Designing a minibinder for a Tilletia dioxygenase domain protein

The binder covers a surface made of a methionine-rich helix and neighboring loops bearing prolines and aromatic side chains. This surface belongs to an extradiol ring-cleavage dioxygenase class III enzyme subunit B domain-containing protein from Tilletia. All structures and binding outcomes here are computed predictions, not laboratory measurements.

Target sequence: MTVASANQTQSRAPVYFIAHGGPPTLFDTAHPAHKHWTRWGAEVQDQIKHDHIKGIVFVSAHWQAELGSSKNPHQVQINTDESNPLVYDYYNFPAHFYKLQFTSHNPRPFSDRVAHTLRTHGFDVEPTKRGLDHGVFIPLKAAFHNVLPPDSPHPKPVSSHDSGRDGLPSNIPLVQISLPSELIAGQAAAQASIDLGRALRSLRDQQIAIVLGGQPVHNLRSFMTTMRSGALPDPSTGLYRPEPFATAFSHALSEAILSSRSSSASSAGNDDDDDEQAAKLEKERDGKLLALLLRPEWKLAHPTDEHFLPLAVAVGASYPSDPVVEDTPVAEGGMAWNMYRFG

Starting binder, 93 residues: FSYSNKISAPPNEDNEDFTDEDMEDVLEDIEKATEEWKETLEDMGKESDDVNAWYFFSQLKKFQLKLVPVQKKYNVTIEQEILSADVDENVTW

Backbone model:
Amino acid sequence: MTVASANQTQSRAPVYFIAHGGPPTLFDTAHPAHKHWTRWGAEVQDQIKHDHIKGIVFVSAHWQAELGSSKNPHQVQINTDESNPLVYDYYNFPAHFYKLQFTSHNPRPFSDRVAHTLRTHGFDVEPTKRGLDHGVFIPLKAAFHNVLPPDSPHPKPVSSHDSGRDGLPSNIPLVQISLPSELIAGQAAAQASIDLGRALRSLRDQQIAIVLGGQPVHNLRSFMTTMRSGALPDPSTGLYRPEPFATAFSHALSEAILSSRSSSASSAGNDDDDDEQAAKLEKERDGKLLALLLRPEWKLAHPTDEHFLPLAVAVGASYPSDPVVEDTPVAEGGMAWNMYRFG
Amino acid sequence: FSYSNKISAPPNEDNEDFTDEDMEDVLEDIEKATEEWKETLEDMGKESDDVNAWYFFSQLKKFQLKLVPVQKKYNVTIEQEILSADVDENVTW
């Protein structure tokens, strides 16, 4: 037993599921999701200050492994570009959206450590010089707004929309990892994503936070139909009326995530009984998440899987004993904004 | 891009009739609340037919949110009938 690591051992880093919005959400400071990004950023900065977070792994809905025709569910790509350049993976926005800045670093020893951890858990990991897509940098840019000191090296301002001071502290590495291949879908994709989360999970003991960017409900076409309808946002919330499928799916999703924690206090025993109980609880947790894909509103909530799969990664990276905090459990049109911290 | 505002007063057992003068006050407050957006709305009508639909509707929402206090003040419902919009709806995000 490595109980010696417990004396003076820091707490395990959290897992975050973040509804990452879209590029316009960055400028919608009144939106509840944007307000939560700001609070989340303050929390992560506090965790960094107290050495509870020393690095970040990020998985976004907007990178699925592109490994030819392979359907191996345990293959992913890892970004190895040390400068973390931004990938403006959106189209036909005003010019200033293509000049957005966010400073972070991805030292090779960090990405090598993460890749090694994944490989020891049976993953095939392909190094890839890429950068960060908008599912990563949009919420982080809001969360870490003006964090860089004004007198330190940072990008020069390039527009009135960007001070050049948004970024992670220089001692906090950030690496993005892909989801499994888009050739894998449905239940198999969700299970592969849970497996990815489980393979990342031990990094939390090294104070590496695992951040997943997606949406609990993501039907962008339905959302645009709501906005085109002409009805104004609700005066009490500032949000468009949610579609029935968005309300139904996000409520079921919330129940599946939150109820997994309540069963962890049911029994106690010796160390062998605790391990067996933990494994049983993990199987039940995974099953509750996978059951969401059997719901009648599933295809309306997620016409394509990629925005749901990060939540499956988050579930896999969590322990049944992790406290779970829900924030921003709201829906509007064909979108939902539930966000979670595990641990 | 073009639109019109459709204003309805809901039935209310506690309120008196909604008059033409009440409507004039609503319309004045709509104009006042949206004054800063007049140029933006004009520019949105002049943008190319390839502007991102998510961006376009995000700007429209900001404009609509300026009307929400007017709805509350007068207990009316305001709906915007979108008469035409030239946007790229084939975006994915």
């Amino acid at each position: 037993m490595t109980v010696a690591s417990a004396n003076q051992t820091q707490s395990r880093a959290p897992v975050y599921f973040i509804a990452h919005g879209g590029p316009p959400t960055l400028f919608d400071t009144a939106h509840p999701a944007h307000k939560h990004w700001t609070r989340w950023g303050a929390e992560v900065q506090d965790q960094i200050k107290h050495d509870h977070i020393k690095g970040i792994v990020f998985v976004s809905a907007h990178w699925q492994a592109e490994l030819g025709s392979s359907k191996n569910p345990h293959q992913v790509q890892i970004n190895t570009d040390e400068s973390n350049p931004l990938v403006y993976d959106y189209y036909n926005f005003p010019a200033h959206f293509y000049k957005l800045q966010f400073t972070s670093h991805n030292p090779r020893p960090f990405s090598d450590r993460v890749a090694h951890t994944l490989r020891t858990h049976g993953f095939d990991v392909e190094p890839t010089k890429r950068g960060l897509d908008h599912g990563v940098f949009i919420p982080l840019k809001a969360a870490f707004h003006n964090v860089l000191p004004p007198d330190s090296p940072h990008p020069k301002p390039v527009s009135s929309h960007d001070s050049g001071r948004d970024g992670l502290p220089s001692n906090i590495p950030l690496v993005q990892i892909s989801l499994p291949s888009e050739l894998i879908a449905g239940q198999a994709a969700a299970q592969a994503s849970i497996d990815l989360g489980r393979a990342l999970r031990s990094l939390r003991d090294q104070q590496i936070a695992i951040v997943l960017g997606g949406q609990p409900v993501h039907n962008l076409r339905s959302f645009m139909t709501t906005m085109r309808s002409g009805a104004l946002p609700d005066p009490s919330t500032g949000l468009y009326r949610p579609e029935p499928f968005a309300t139904a799916f996000s409520h079921a999703l919330s129940e599946a995530i939150l109820s997994s924690r309540s069963s962890s206090a049911s029994s106690a025993g010796n160390d062998d009984d605790d391990d067996e109980q933990a494994a049983k609880l993990e199987k039940e947790r995974d099953g509750k998440l996978l059951a969401l894909l059997l719901r009648p509103e599933w295809k309306l909530a997620h016409p394509t899987d990629e925005h749901f799969l990060p939540l499956a990664v988050a579930v896999g990276a969590s322990y049944p004993s992790d406290p779970v905090v829900e924030d921003t459990p709201v829906a509007e049109g064909g979108m939902a904004w539930n966000m979670y911290r595990f641990g | 891009f073009s639109y019109s505002n459709k204003i309805s007063a809901p039935p209310n057992e506690d309120n008196e009739d909604f008059t033409d003068e009440d409507m004039e006050d609503v319309l004045e407050d709509i104009e006042k609340a949206t004054e800063e957006w007049k140029e933006t709305l004009e520019d949105m009508g002049k943008e190319s037919d390839d502007v991102n639909a998510w961006y376009f509707f995000s700007q429209l929402k900001k404009f609509q949110l300026k009307l929400v206090p007017v709805q509350k003040k007068y207990n009316v419902t305001i709906e915007q009938e979108i008469l035409s919009a030239d946007v790229d709806e084939n975006v994915t995000w």

Each variant is made from the best design so far, called the reference, and compared with it. Mutated residues always belong to the binder, and the residues they contact belong to the target.

What comes of changing aspartate 49 to glutamate in a loop and alanine 85 to leucine in the second strand, where neither steadily touches the target?

Result: Predicted binding is stronger, and this becomes the reference. Leu85 rests against target Arg228, while Glu49 makes no steady contact. The longer leucine may help by reaching the arginine's hydrocarbon stem, though its effect is not isolated.

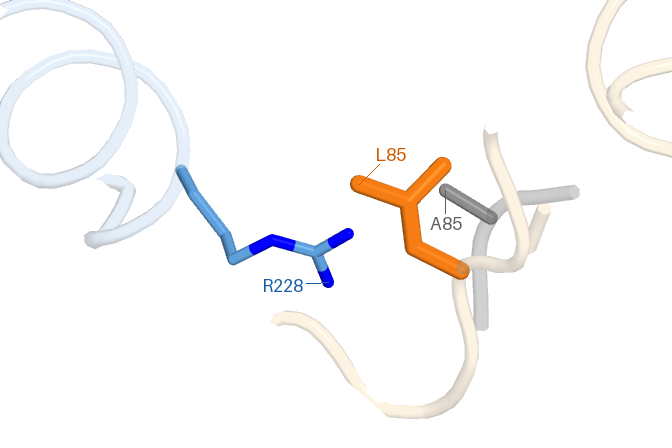
Alanine 85 to leucine beside target Arg228, with the old side chain gray, the new one orange and the target blue. The close-ups each come from a single predicted structure, whose polar contacts are dashed; some don't hold up in repeat predictions, and the text doesn't count them.

Loop residue Glu89 touches Met224 and forms a salt bridge with Arg228, while terminal Trp93 meets Gly22, Leu220 and Met335. What about glutamate 89 to methionine with tryptophan 93 to tyrosine?

Result: The pair is predicted to be neutral, so the reference stays. Met89 lies against Met224 and Arg228, and Tyr93 moves among target histidines. New packing may offset the lost salt bridge.

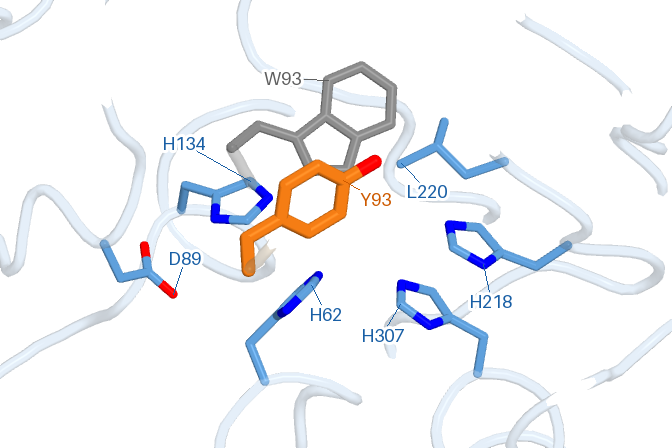
Tryptophan 93 to tyrosine near target His62, His134, His218 and His307, with the old binder overlaid on the new pose.

How does aspartate 50 to glutamate fare with tryptophan 54 to methionine? Loop residue Asp50 grazes Asn92, and Trp54, in the second helix, contacts Leu220, Phe223, Met224 and Met227.

Result: Predicted affinity is higher, and both mutations are kept. Each residue retains its partners, and binder Val91 gains contact with Met224. Flexible methionine may fit this hydrophobic patch more easily than a rigid ring, although Glu50 could also contribute.

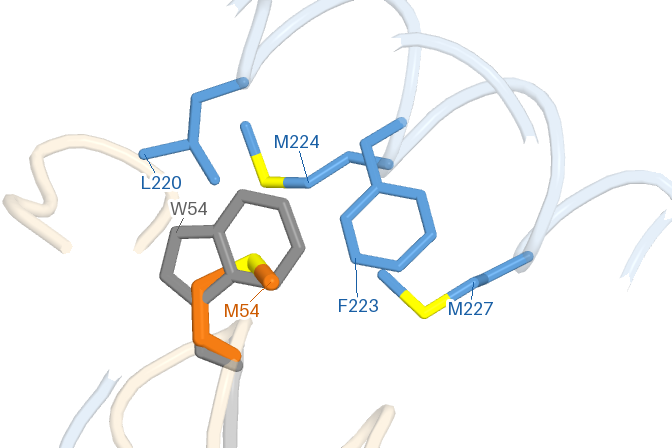
Tryptophan 54 to methionine beside target Leu220, Phe223, Met224 and Met227.

In the binder's second helix, Leu60 brushes Met227 and Gln71 leans on Leu232. What follows from leucine 60 to serine and glutamine 71 to leucine?

Result: This is a far poorer predicted binder. Ser60 has no steady partner, Leu71 only grazes Leu232, and binder Gln80 and Ile82 lose packing. Serine may weaken the helix or its support for the strand.

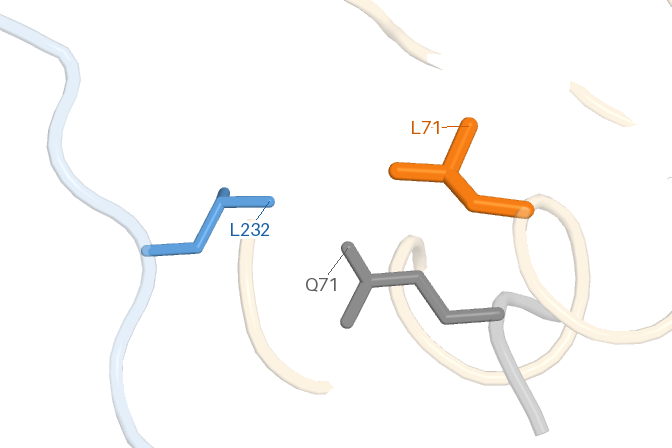
Glutamine 71 to leucine beside target Leu232.

Strand residue Gln80 touches Leu232 and Gly230, sharing a backbone hydrogen bond with the latter, and Glu89 pairs with Arg228. What do glutamine 80 to glutamate and glutamate 89 to isoleucine do?

Result: They are predicted to impair binding. Glu80 keeps the backbone bond but leaves Leu232, the salt bridge disappears, and binder Met54 loses Phe223 and Met227. A charge may suit position 80 poorly, and Ile89, unlike methionine there, offers no replacement packing.

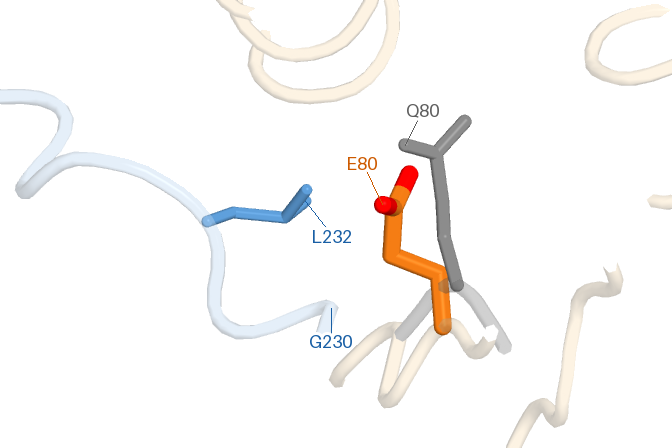
Glutamine 80 to glutamate near target Gly230 and Leu232.

What about methionine 54 to tyrosine, at the patch around target Phe223, with glutamine 80 to leucine, against Gly230 and Leu232?

Result: Predicted binding is much weaker. Tyr54 keeps Met227 but trades the rest of the patch for Gly22 and Pro24, while Leu80 loses the backbone bond. Tyrosine's hydroxyl-tipped ring may fit the patch badly, but this variant cannot separate the mutations.

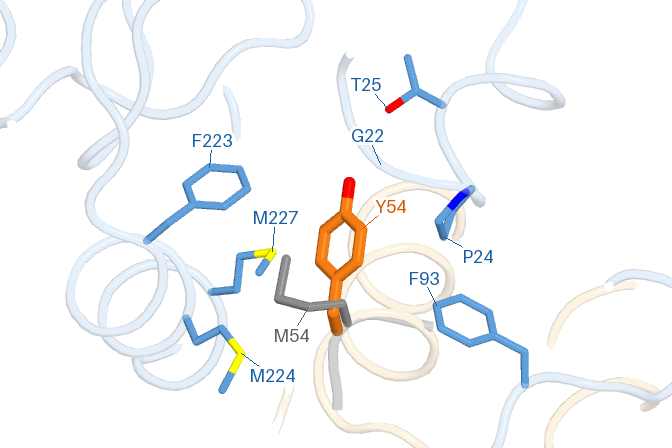
Methionine 54 to tyrosine among target Gly22, Pro24, Phe223 and Met227.

Helix residue Tyr55 nestles against Phe93, Pro94 and Phe97, and loop residue Val91 against Leu220 and Met224. What happens with tyrosine 55 to asparagine and valine 91 to glutamate?

Result: The pair is predicted to be strongly deleterious. Asn55 loses Phe97 and Glu91 loses Met224. Both surfaces are nonpolar, so a small amide and a carboxylate probably cover them poorly.

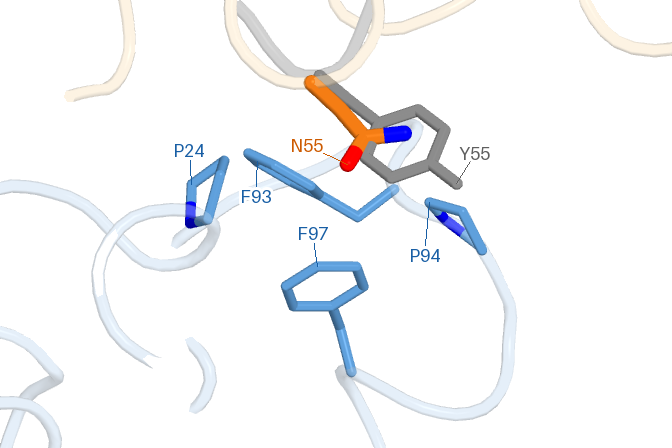
Tyrosine 55 to asparagine beside target Phe93, Pro94 and Phe97.

Target Leu232 is touched lightly by helix residue Leu67 and more fully by Gln71. How do leucine 67 to glutamine and glutamine 71 to aspartate affect the design?

Result: Predicted affinity is far lower. The complex cannot be modelled reliably, so the new contacts are unknown. Added polarity and charge beside a leucine are a possible cause.

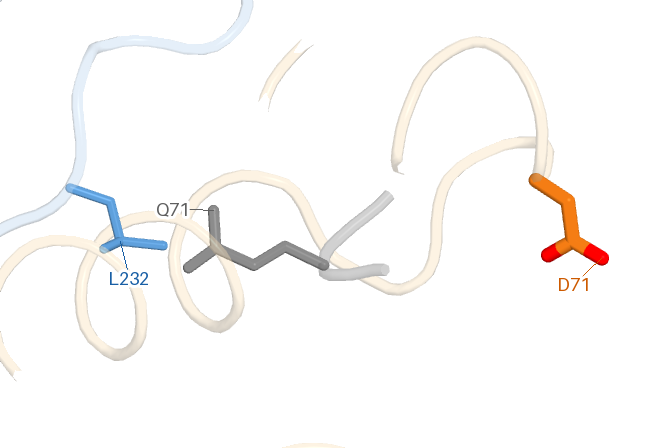
Glutamine 71 to aspartate near target Leu232, with the variant overlaid on the earlier design's pose.

What if leucine 85 to glutamine accompanies tryptophan 93 to tyrosine? Leu85 now only skims Arg228, while Trp93 contacts Gly21, Gly22, Leu220 and Met335, its backbone hydrogen bonding to His62 and His307.

Result: Predicted binding is about the same, and neither mutation is kept. Gln85 has no steady contact, while Tyr93 retains tryptophan's partners and adds Phe223 and Trp337. This site seems to accept either aromatic ring.

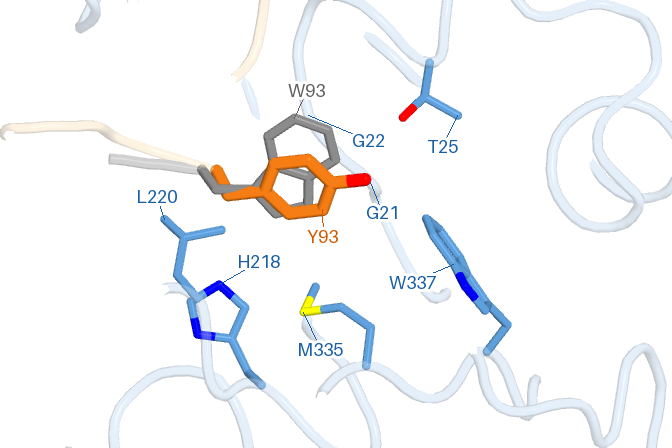
Tryptophan 93 to tyrosine among target Gly21, Gly22, Leu220, Met335 and Trp337.

On the second helix, Tyr55 covers Phe93, Pro94 and Phe97, and Phe57 covers Met224, Met227 and Arg228. What is the effect of tyrosine 55 to glycine with phenylalanine 57 to glutamine?

Result: These mutations are predicted to impair binding severely, and no dependable bound arrangement emerges. Losing both rings probably removes substantial hydrophobic packing, and glycine may also loosen the helix.

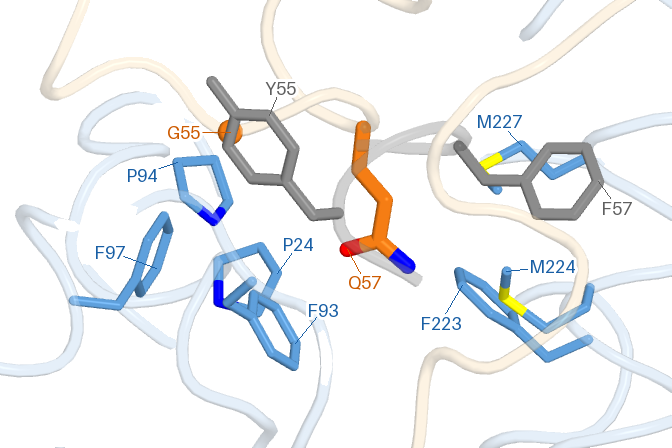
Tyrosine 55 to glycine and phenylalanine 57 to glutamine near target Phe93, Pro94, Phe97, Met224 and Met227.

Pro10, in the first strand, has no steady target contact. What does proline 10 to lysine do?

Result: It is predicted to be beneficial and joins the reference. Lys10 has no steady partner either, so its own contacts do not explain the gain. The effect may be indirect: binder Glu50 now hydrogen bonds to Asn92, and binder Gln64 to the backbones of Gly230 and Ala231.

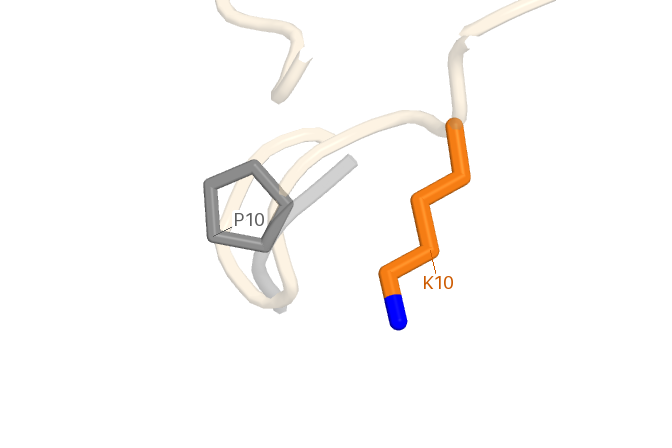
Proline 10 to lysine, with the old binder overlaid on the new pose and no target residue near enough to draw.

What about proline 69 to alanine with glutamine 80 to leucine? Pro69, in the second helix, lacks steady contacts, and Gln80 now only brushes Ser229, Gly230 and Leu232.

Result: The variant is a better predicted binder and becomes the reference. Leu80 settles against Gly230 and Leu232, binder Val68 reaches Leu232, and the backbone of binder Leu85 bonds to Arg228. Ala69 has no steady partner but may regularize the helix. Leu80 also appeared in a much poorer variant, suggesting that Tyr54 was the problem there or that context matters.

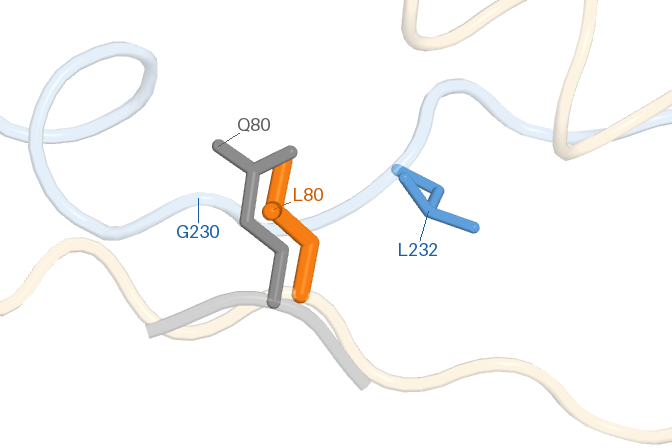
Glutamine 80 to leucine beside target Gly230 and Leu232.

Met54 sits on Leu220, Phe223, Met224 and Met227, and Leu85 on Arg228. How does methionine 54 to tyrosine fare alongside leucine 85 to alanine?

Result: Predicted affinity is much lower. Tyr54 leaves the patch for Gly22 and Pro24, hydrogen bonding to Thr25, and Ala85 loses Arg228. Tyrosine shifts this way in both variants carrying it, which suggests a poor match to the patch.

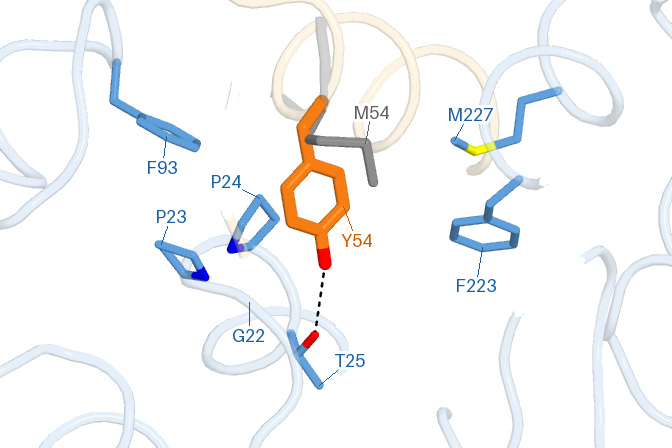
Methionine 54 to tyrosine near target Gly22, Pro24, Thr25, Phe223 and Met227.

Helix residue Ala53 grazes Met224, while Leu80 contacts Gly230 and Leu232. What comes of alanine 53 to methionine and leucine 80 to isoleucine?

Result: Predicted binding is weaker. Met53 packs against Met224, but Ile80 loses Gly230, and binder Gln64 and Leu85 lose hydrogen bonds to Gly230 and Arg228, respectively. Isoleucine's branching or the added bulk at position 53 may shift the binder.

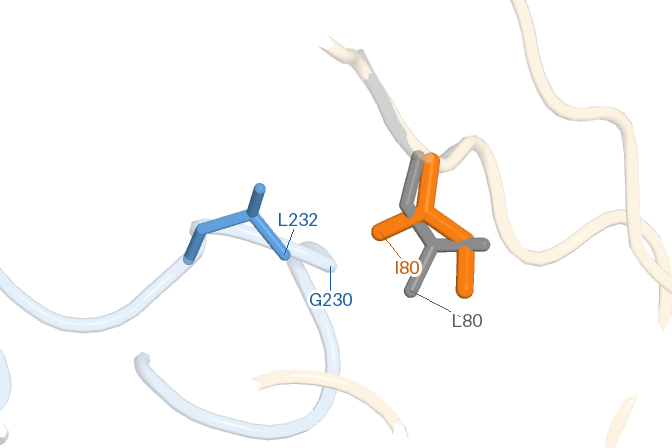
Leucine 80 to isoleucine beside target Gly230 and Leu232.

What happens with leucine 65 to asparagine and valine 87 to aspartate? Helix residue Leu65 rests on Pro233, and loop residue Val87 lightly touches Arg228.

Result: The pair is predicted to be deleterious. Asn65 only skims Pro233 and Gly238, and Asp87 forms no salt bridge with Arg228. Reduced nonpolar contact is a plausible cause.

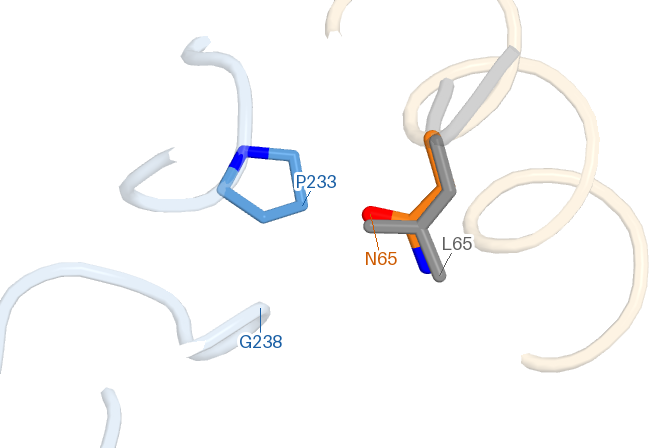
Leucine 65 to asparagine near target Pro233 and Gly238.

The best design overall, a far better predicted binder than the start, carries proline 10 to lysine, aspartates 49 and 50 to glutamate, tryptophan 54 to methionine, proline 69 to alanine, glutamine 80 to leucine and alanine 85 to leucine.

Final sequence: FSYSNKISAKPNEDNEDFTDEDMEDVLEDIEKATEEWKETLEDMGKESEEVNAMYFFSQLKKFQLKLVAVQKKYNVTIELEILSLDVDENVTW

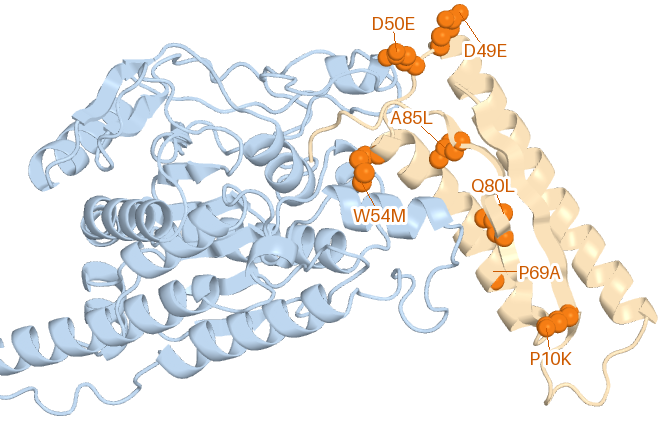
The final complex, with the target pale blue, the binder pale orange and side chains that differ from the start as orange spheres.

The predictions favor a hydrophobic face on the binder's second helix: methionine at 54 for the patch around target Phe223, and aromatic rings at 55 and 57 for the surfaces around target Phe93 and Met227. They also favor nonpolar side chains at 65, 67, 68 and 80 against target Leu232 and Pro233, leucine at 85 against Arg228, valine at 91, and tryptophan or tyrosine at 93. In the modelled interface, binder Asn52 and Gln64 hydrogen bond to the target's backbone, while binder Lys61 pairs with Asp28 and Glu332, and binder Glu89 with Arg228.

The predictions disfavor tyrosine at binder position 54, small polar or charged replacements at the hydrophobic contacts, and proline at 10 and possibly 69. Most of these preferences come from paired mutations, so each position's share remains an inference.